# Side-chain recognition between a minibinder and an N-acetyltransferase

The starting design was an 85-residue minibinder that laid its β-strands against an N-acetyltransferase from *Roseitalea porphyridii*. All structures and binding outcomes described here were computed, and none was measured in an assay.

Target sequence: MVDVASLPIAREEYDGKGRYLIAAPGGATAEMSYSRVNDGLIIIDHTEVPDAFRGTGTGRRLLDQLIADARAANTRIVPLCPFAKAQFDRHPEWVDLLETRVRVKPKPER

Starting binder: MIKFDFQILEIPDPNNKEIYIIIVYFYDKNGILKRIIFIFALIKNPDTGKYKLLKLSYAAKGIDDEEIIRKAKEAAMEMLKELLQ

Structure prediction before any mutation:
Amino acid sequence: MVDVASLPIAREEYDGKGRYLIAAPGGATAEMSYSRVNDGLIIIDHTEVPDAFRGTGTGRRLLDQLIADARAANTRIVPLCPFAKAQFDRHPEWVDLLETRVRVKPKPER
Amino acid sequence: MIKFDFQILEIPDPNNKEIYIIIVYFYDKNGILKRIIFIFALIKNPDTGKYKLLKLSYAAKGIDDEEIIRKAKEAAMEMLKELLQ
């Protein structure tokens, strides 16, 4: 009977680590976490949406809030977590937020 | 003995000279793939050509084993040394 779509999103950041989270009654917590590289660059590194939130669009709500904050702060994003990466792939309108200078480096040979 | 695998990303950043992201992958006791993300901010000394580590941070969500985190950090540092030579 709790409408998870109405639960508030909280944001916290400390010492270069941050997250967006939604806490349900009963203790389940959905979160999207990021690592701050500098004032203008974050890396979305983890998304966790427990079964209590499955099918409710909660991961997308967390990302939408992160994107809104990034636009307001002129912050670029490396969407490293698979959920965020997939969402950016499906949303060409978010390309202005991508950190496009990322280069994949090969591992040194043995 | 834990076997680590790696993914390496480089980001040139005008505010920091070079950023390396070294992702360390391993399987936990239950066979579940885990990762720890290490972020290295470096500056190159223009006179010596040597790199100086300005900041190291990491994300280890869902990993409580401090020994594994320490070992992964050592592996990431070794990888960084190989990349910078």

The binder's first strand ran along the target's R101–K107 loop, held by backbone hydrogen bonds from binder residues I8, E10 and P12. Isoleucines on the second and third strands covered target V37, I43, D45 and L80, while the binder's helix rested against target P108. Each mutant was made from the current lead, the best design up to that point.

## K61L

When K61L was modeled, the complex was destabilized. In a binder loop, K61 had formed a salt bridge with target E31 and leaned on target H46. Leucine kept only the histidine contact, suggesting that the charge pair helped in this design. The edit was dropped.

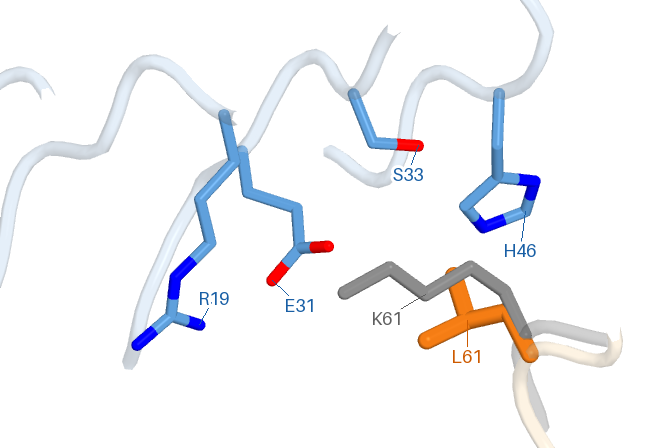
K61L near target R19, E31, S33 and H46, with the old side chain gray, the new one orange and target residues blue. Throughout, dashed lines are the polar contacts of just the one model drawn; some don't hold up in repeat predictions, and the text doesn't count them.

## L83Y

L83Y left predicted affinity about the same and was not kept. On the helix, tyrosine retained leucine's contact with target P108, reached target K105 and hydrogen-bonded to the backbone of target P106. Binder F6 meanwhile parted from target K107, perhaps offsetting those gains.

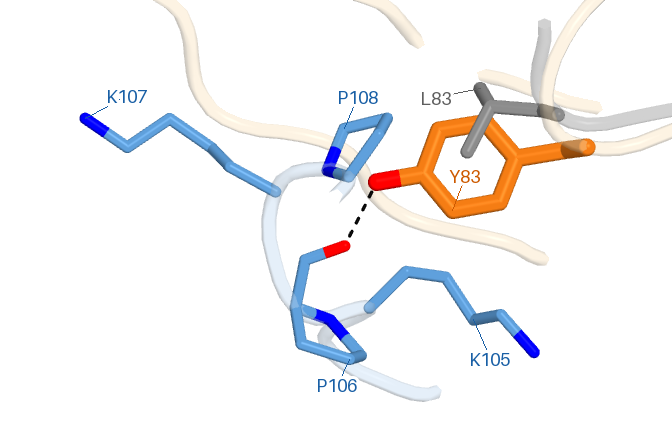
L83Y beside target K105, P106, K107 and P108.

## I23Q

Compared with the current lead, I23Q was predicted to enhance affinity, and it was carried forward. Both side chains lay against target L80 from the second strand, so the contacts did not explain the gain.

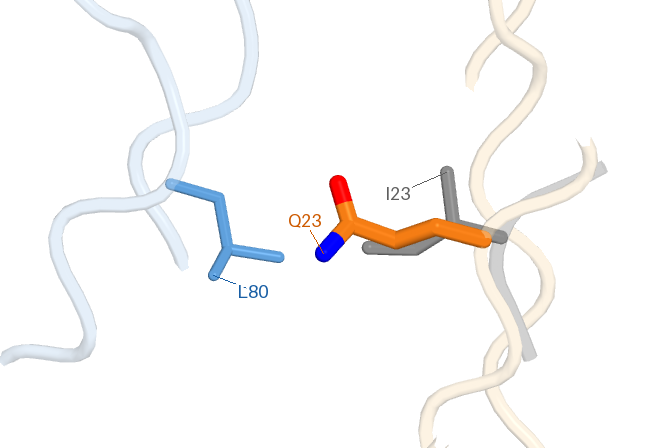
I23Q with target L80.

## I8H

Modeling I8H greatly destabilized the complex, and the edit was discarded. Histidine still touched target K105 but lost the backbone hydrogen bond to it, along with the packing against target K107. Binder P12 also left target R103, although binder L9 reached target L80. β-branched isoleucine favors an extended backbone and probably helped align the first strand with the target loop.

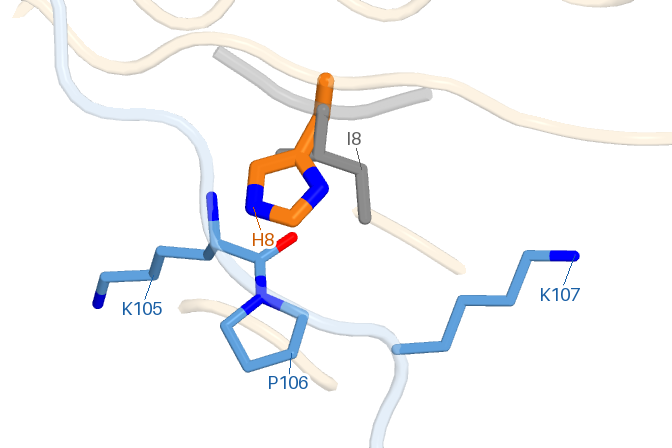
I8H alongside target K105, P106 and K107.

## L33P+R35S

The effect of L33P+R35S was to lower predicted affinity, so neither third-strand edit was kept. Binder R35 had hydrogen-bonded to the target backbone at D45 and L80, whereas the shorter serine made no lasting contact. Position 33 had no persistent partner before or after, but proline can disrupt a strand. Either edit could have been responsible.

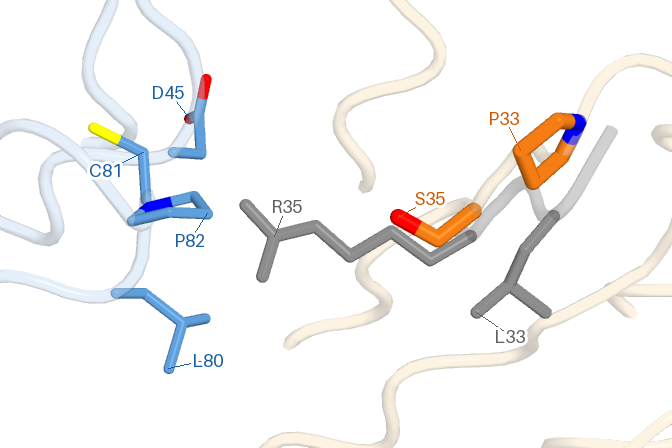
L33P+R35S with target D45, L80, C81 and P82.

## A41W

A41W was predicted to bind more tightly than the current lead, and this mutant replaced it. Alanine on the third strand had not engaged the target. Tryptophan settled against target V37 and hydrogen-bonded to its backbone, a site that seemed to suit a broad ring carrying an NH donor. Binder S57 also gained a hydrogen bond to target K17.

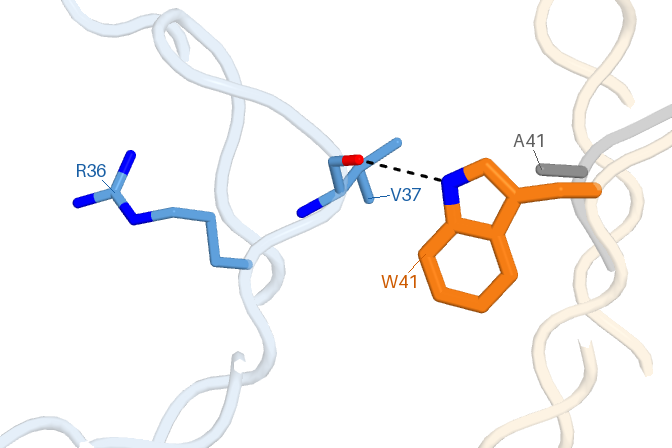
A41W beside target R36 and V37.

## R35A+W41F

When R35A+W41F was modeled, the complex was strongly destabilized, and the pair was rejected. Alanine gave up arginine's hydrogen bonds to the target backbone at D45 and L80. Phenylalanine still covered target V37 but had no donor for its backbone. Losing these polar anchors probably mattered, though the cost could not be divided between the edits. Binder K61 also came near the like-charged target R19.

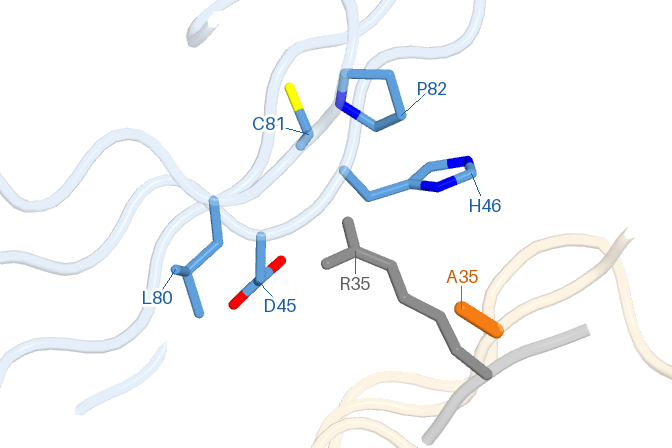
R35A with target D45, H46, L80, C81 and P82.

## I8Q

I8Q lowered the binder's computed affinity and was set aside. Unlike histidine, glutamine preserved the backbone hydrogen bond to target K105, but it too lost target K107. Binder E82 and L83 also came away from target P108. Together, the position 8 mutants suggested that both backbone pairing and isoleucine's nonpolar packing contributed.

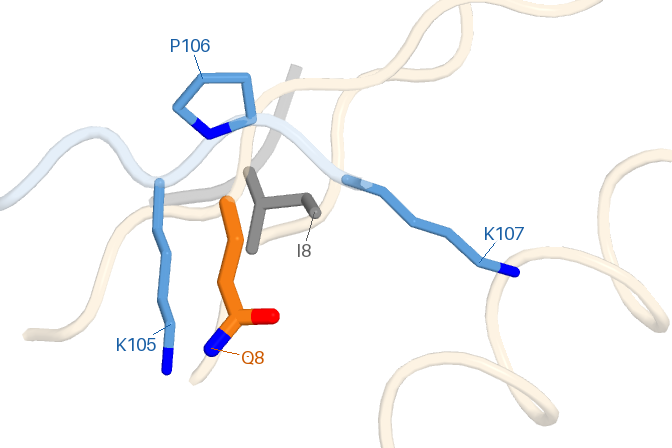
I8Q alongside target K105, P106 and K107.

## M79I

Relative to the current lead, M79I was predicted to preserve affinity, and it was not adopted. Either nonpolar side chain let the helix meet target P108. The hydrogen bond from binder R35 to target L80 disappeared without evident cost.

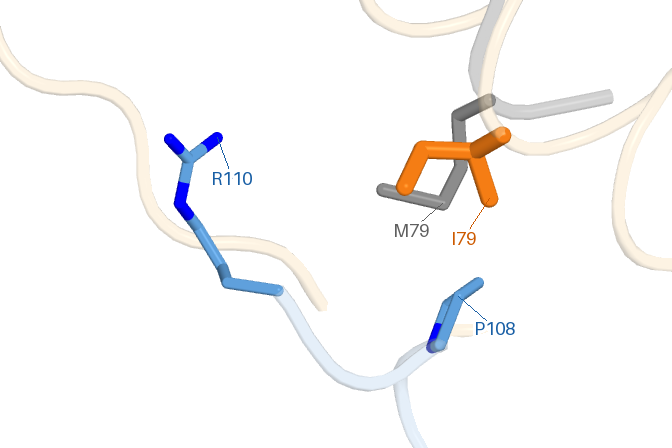
M79I near target P108 and R110.

## A59S

When A59S was modeled, the stability of the complex was essentially unaffected, so the current lead stood. On the fourth strand, serine stayed against target D45 and added a hydrogen bond to target H46. Binder S57 lost its bond to target K17, possibly making this an even trade.

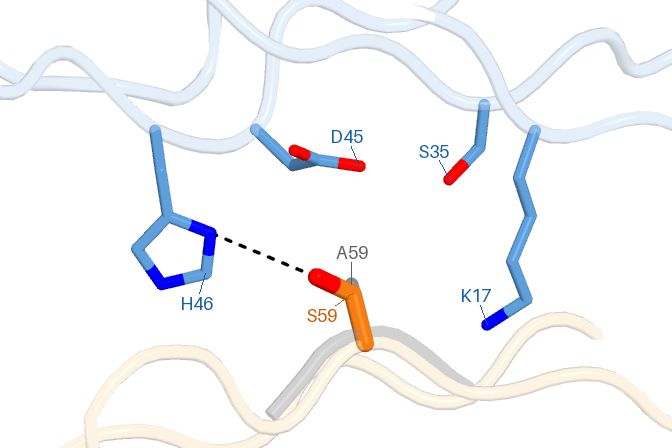
A59S among target K17, S35, D45 and H46.

## I21V

I21V kept expected affinity roughly unchanged and was not retained. Isoleucine on the second strand had packed against target I43, while the smaller valine only grazed target I43 and L80. Among other shifts, binder L9 gained target L80 and binder I11 lost target E99. Close packing at position 21 appeared dispensable.

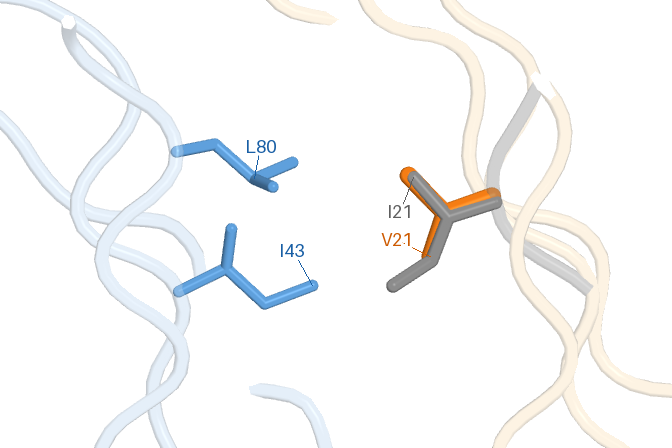
I21V with target I43 and L80.

## I37F

Compared with the current lead, I37F was predicted to reduce affinity sharply, and it was discarded. This third-strand position still touched target D45 and L80. Binder R35 lost its bond to target L80, but that loss had been tolerated in other mutants. The contacts therefore left the large penalty unexplained, though a rigid ring may have fitted poorly.

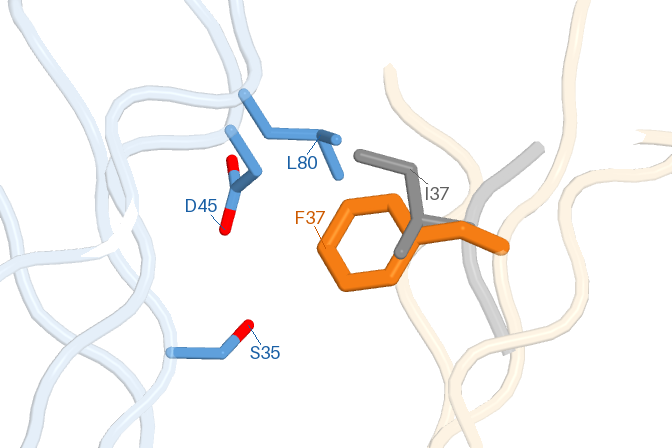
I37F near target S35, D45 and L80.

## I37L+S57W

Modeling I37L+S57W gave a far less stable complex, and both edits were dropped. Leucine maintained contact with target D45 and L80, while tryptophan on the fourth strand exchanged serine's hydrogen bond to target K17 for packing. Binder A59 lost target D45, and binder R35 lost target L80. Altered branching at 37 or added bulk at 57 may have unseated the sheet.

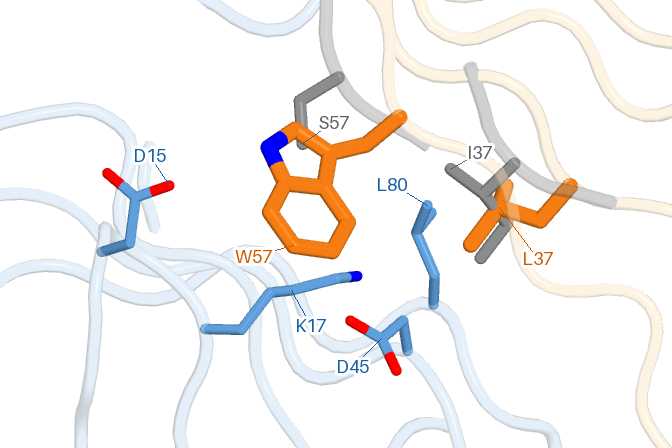
I37L+S57W with target D15, K17, D45 and L80.

## E10S+A59S

E10S+A59S raised predicted affinity, and the mutant became the current lead. On the first strand, S10 gave up the salt bridge to target K105 but still touched that residue and paired with the backbone of target R103. Binder Y20 now reached target K105, perhaps using the vacated space. S59 lay against target D45 without its earlier bond to target H46.

Since A59S alone had been neutral, the gain probably depended on E10S, by itself or in combination. It came even though binder P12, R35 and S57 lost contacts with target R103, L80 and K17, respectively.

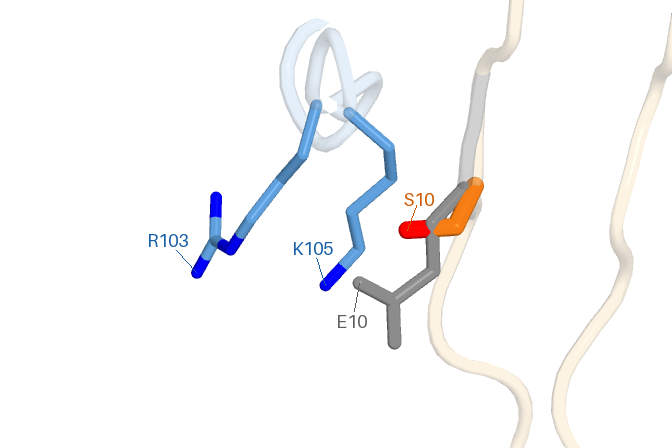
E10S beside target R103 and K105.

## K61L on the edited binder

Against the current lead, K61L was now predicted to preserve affinity, and it was not kept. The salt bridge to target E31 was again lost, but this time leucine touched target D45 as well as H46. That extra packing may have compensated, making the lysine's value dependent on its surroundings.

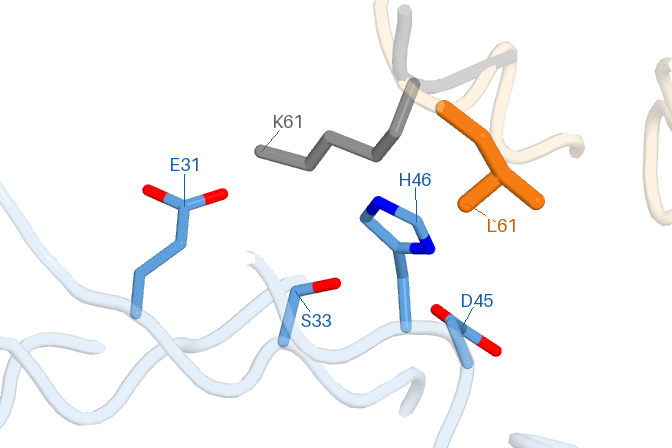
K61L with target E31, S33, D45 and H46.

## Q23P+W41H

When Q23P+W41H was modeled, the complex was severely destabilized, and the pair was rejected. Histidine reproduced tryptophan's packing and hydrogen bond at target V37, whereas proline scarcely reached target L80. Binder F6 and Y20 lost target K107 and K105, respectively, and binder K61 approached the positive target R19. Proline lacks a backbone NH and may have distorted the second strand, although the smaller ring at 41 could also have contributed.

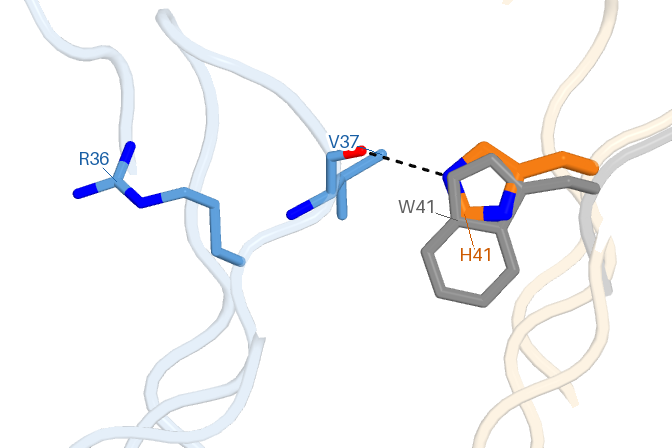
W41H beside target R36 and V37.

## Y20W

Y20W made little difference to computed affinity and was not carried forward. Either aromatic ring rested on target K105 from the second strand, and the larger one found no new partner.

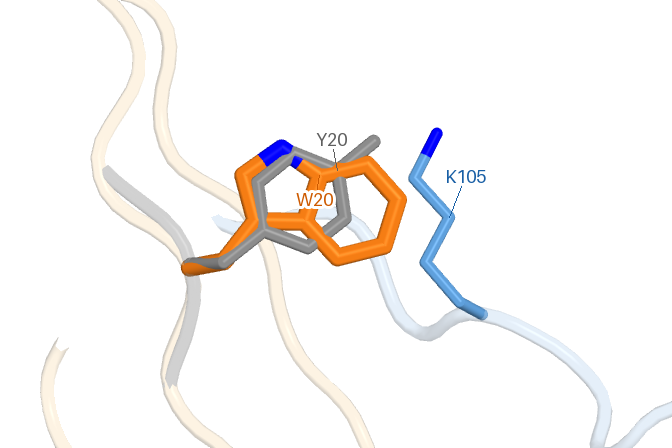
Y20W with target K105.

## The resulting design and the target's preferences

The best design carried E10S+I23Q+A41W+A59S. It was predicted to bind far better than the starting design, with a confidently modeled interface.

Final binder: MIKFDFQILSIPDPNNKEIYIIQVYFYDKNGILKRIIFIFWLIKNPDTGKYKLLKLSYSAKGIDDEEIIRKAKEAAMEMLKELLQ

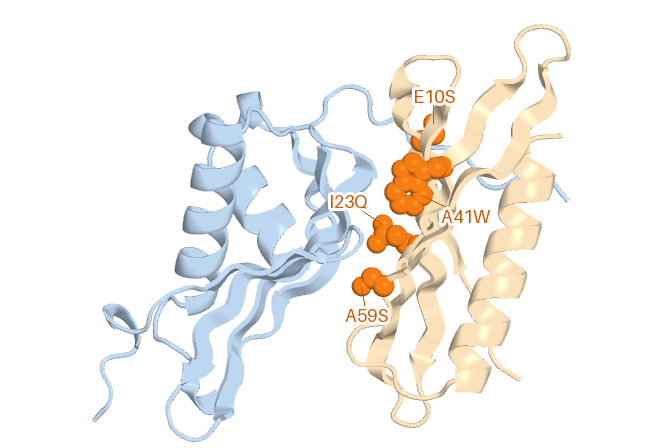
The whole final complex, with the target pale blue, the binder pale orange and side chains that differ from the start as orange spheres.

The predictions favored a first strand paired with the target's R101–K107 loop, with isoleucine at binder position 8 lying against target K105 and K107. A small serine at 10, tested together with serine at 59, was preferred to a salt-bridging glutamate, and either tyrosine or tryptophan served at 20.

Across the binder's sheet, they favored glutamine at 23 and isoleucine at 37 against target L80, and tryptophan at 41 to cover target V37 and donate a hydrogen bond to its backbone. Arginine at 35, reaching the target backbone at D45, also appeared useful, although it was only replaced in double mutants. Binder positions 21, 79 and 83 tolerated the hydrophobic alternatives tried, and the benefit of lysine at 61 depended on context.

The models disfavored polar replacements at 8, phenylalanine at 37, leucine at 37 combined with tryptophan at 57, and paired edits that put proline in a strand or removed the hydrogen-bond donors at 35 and 41.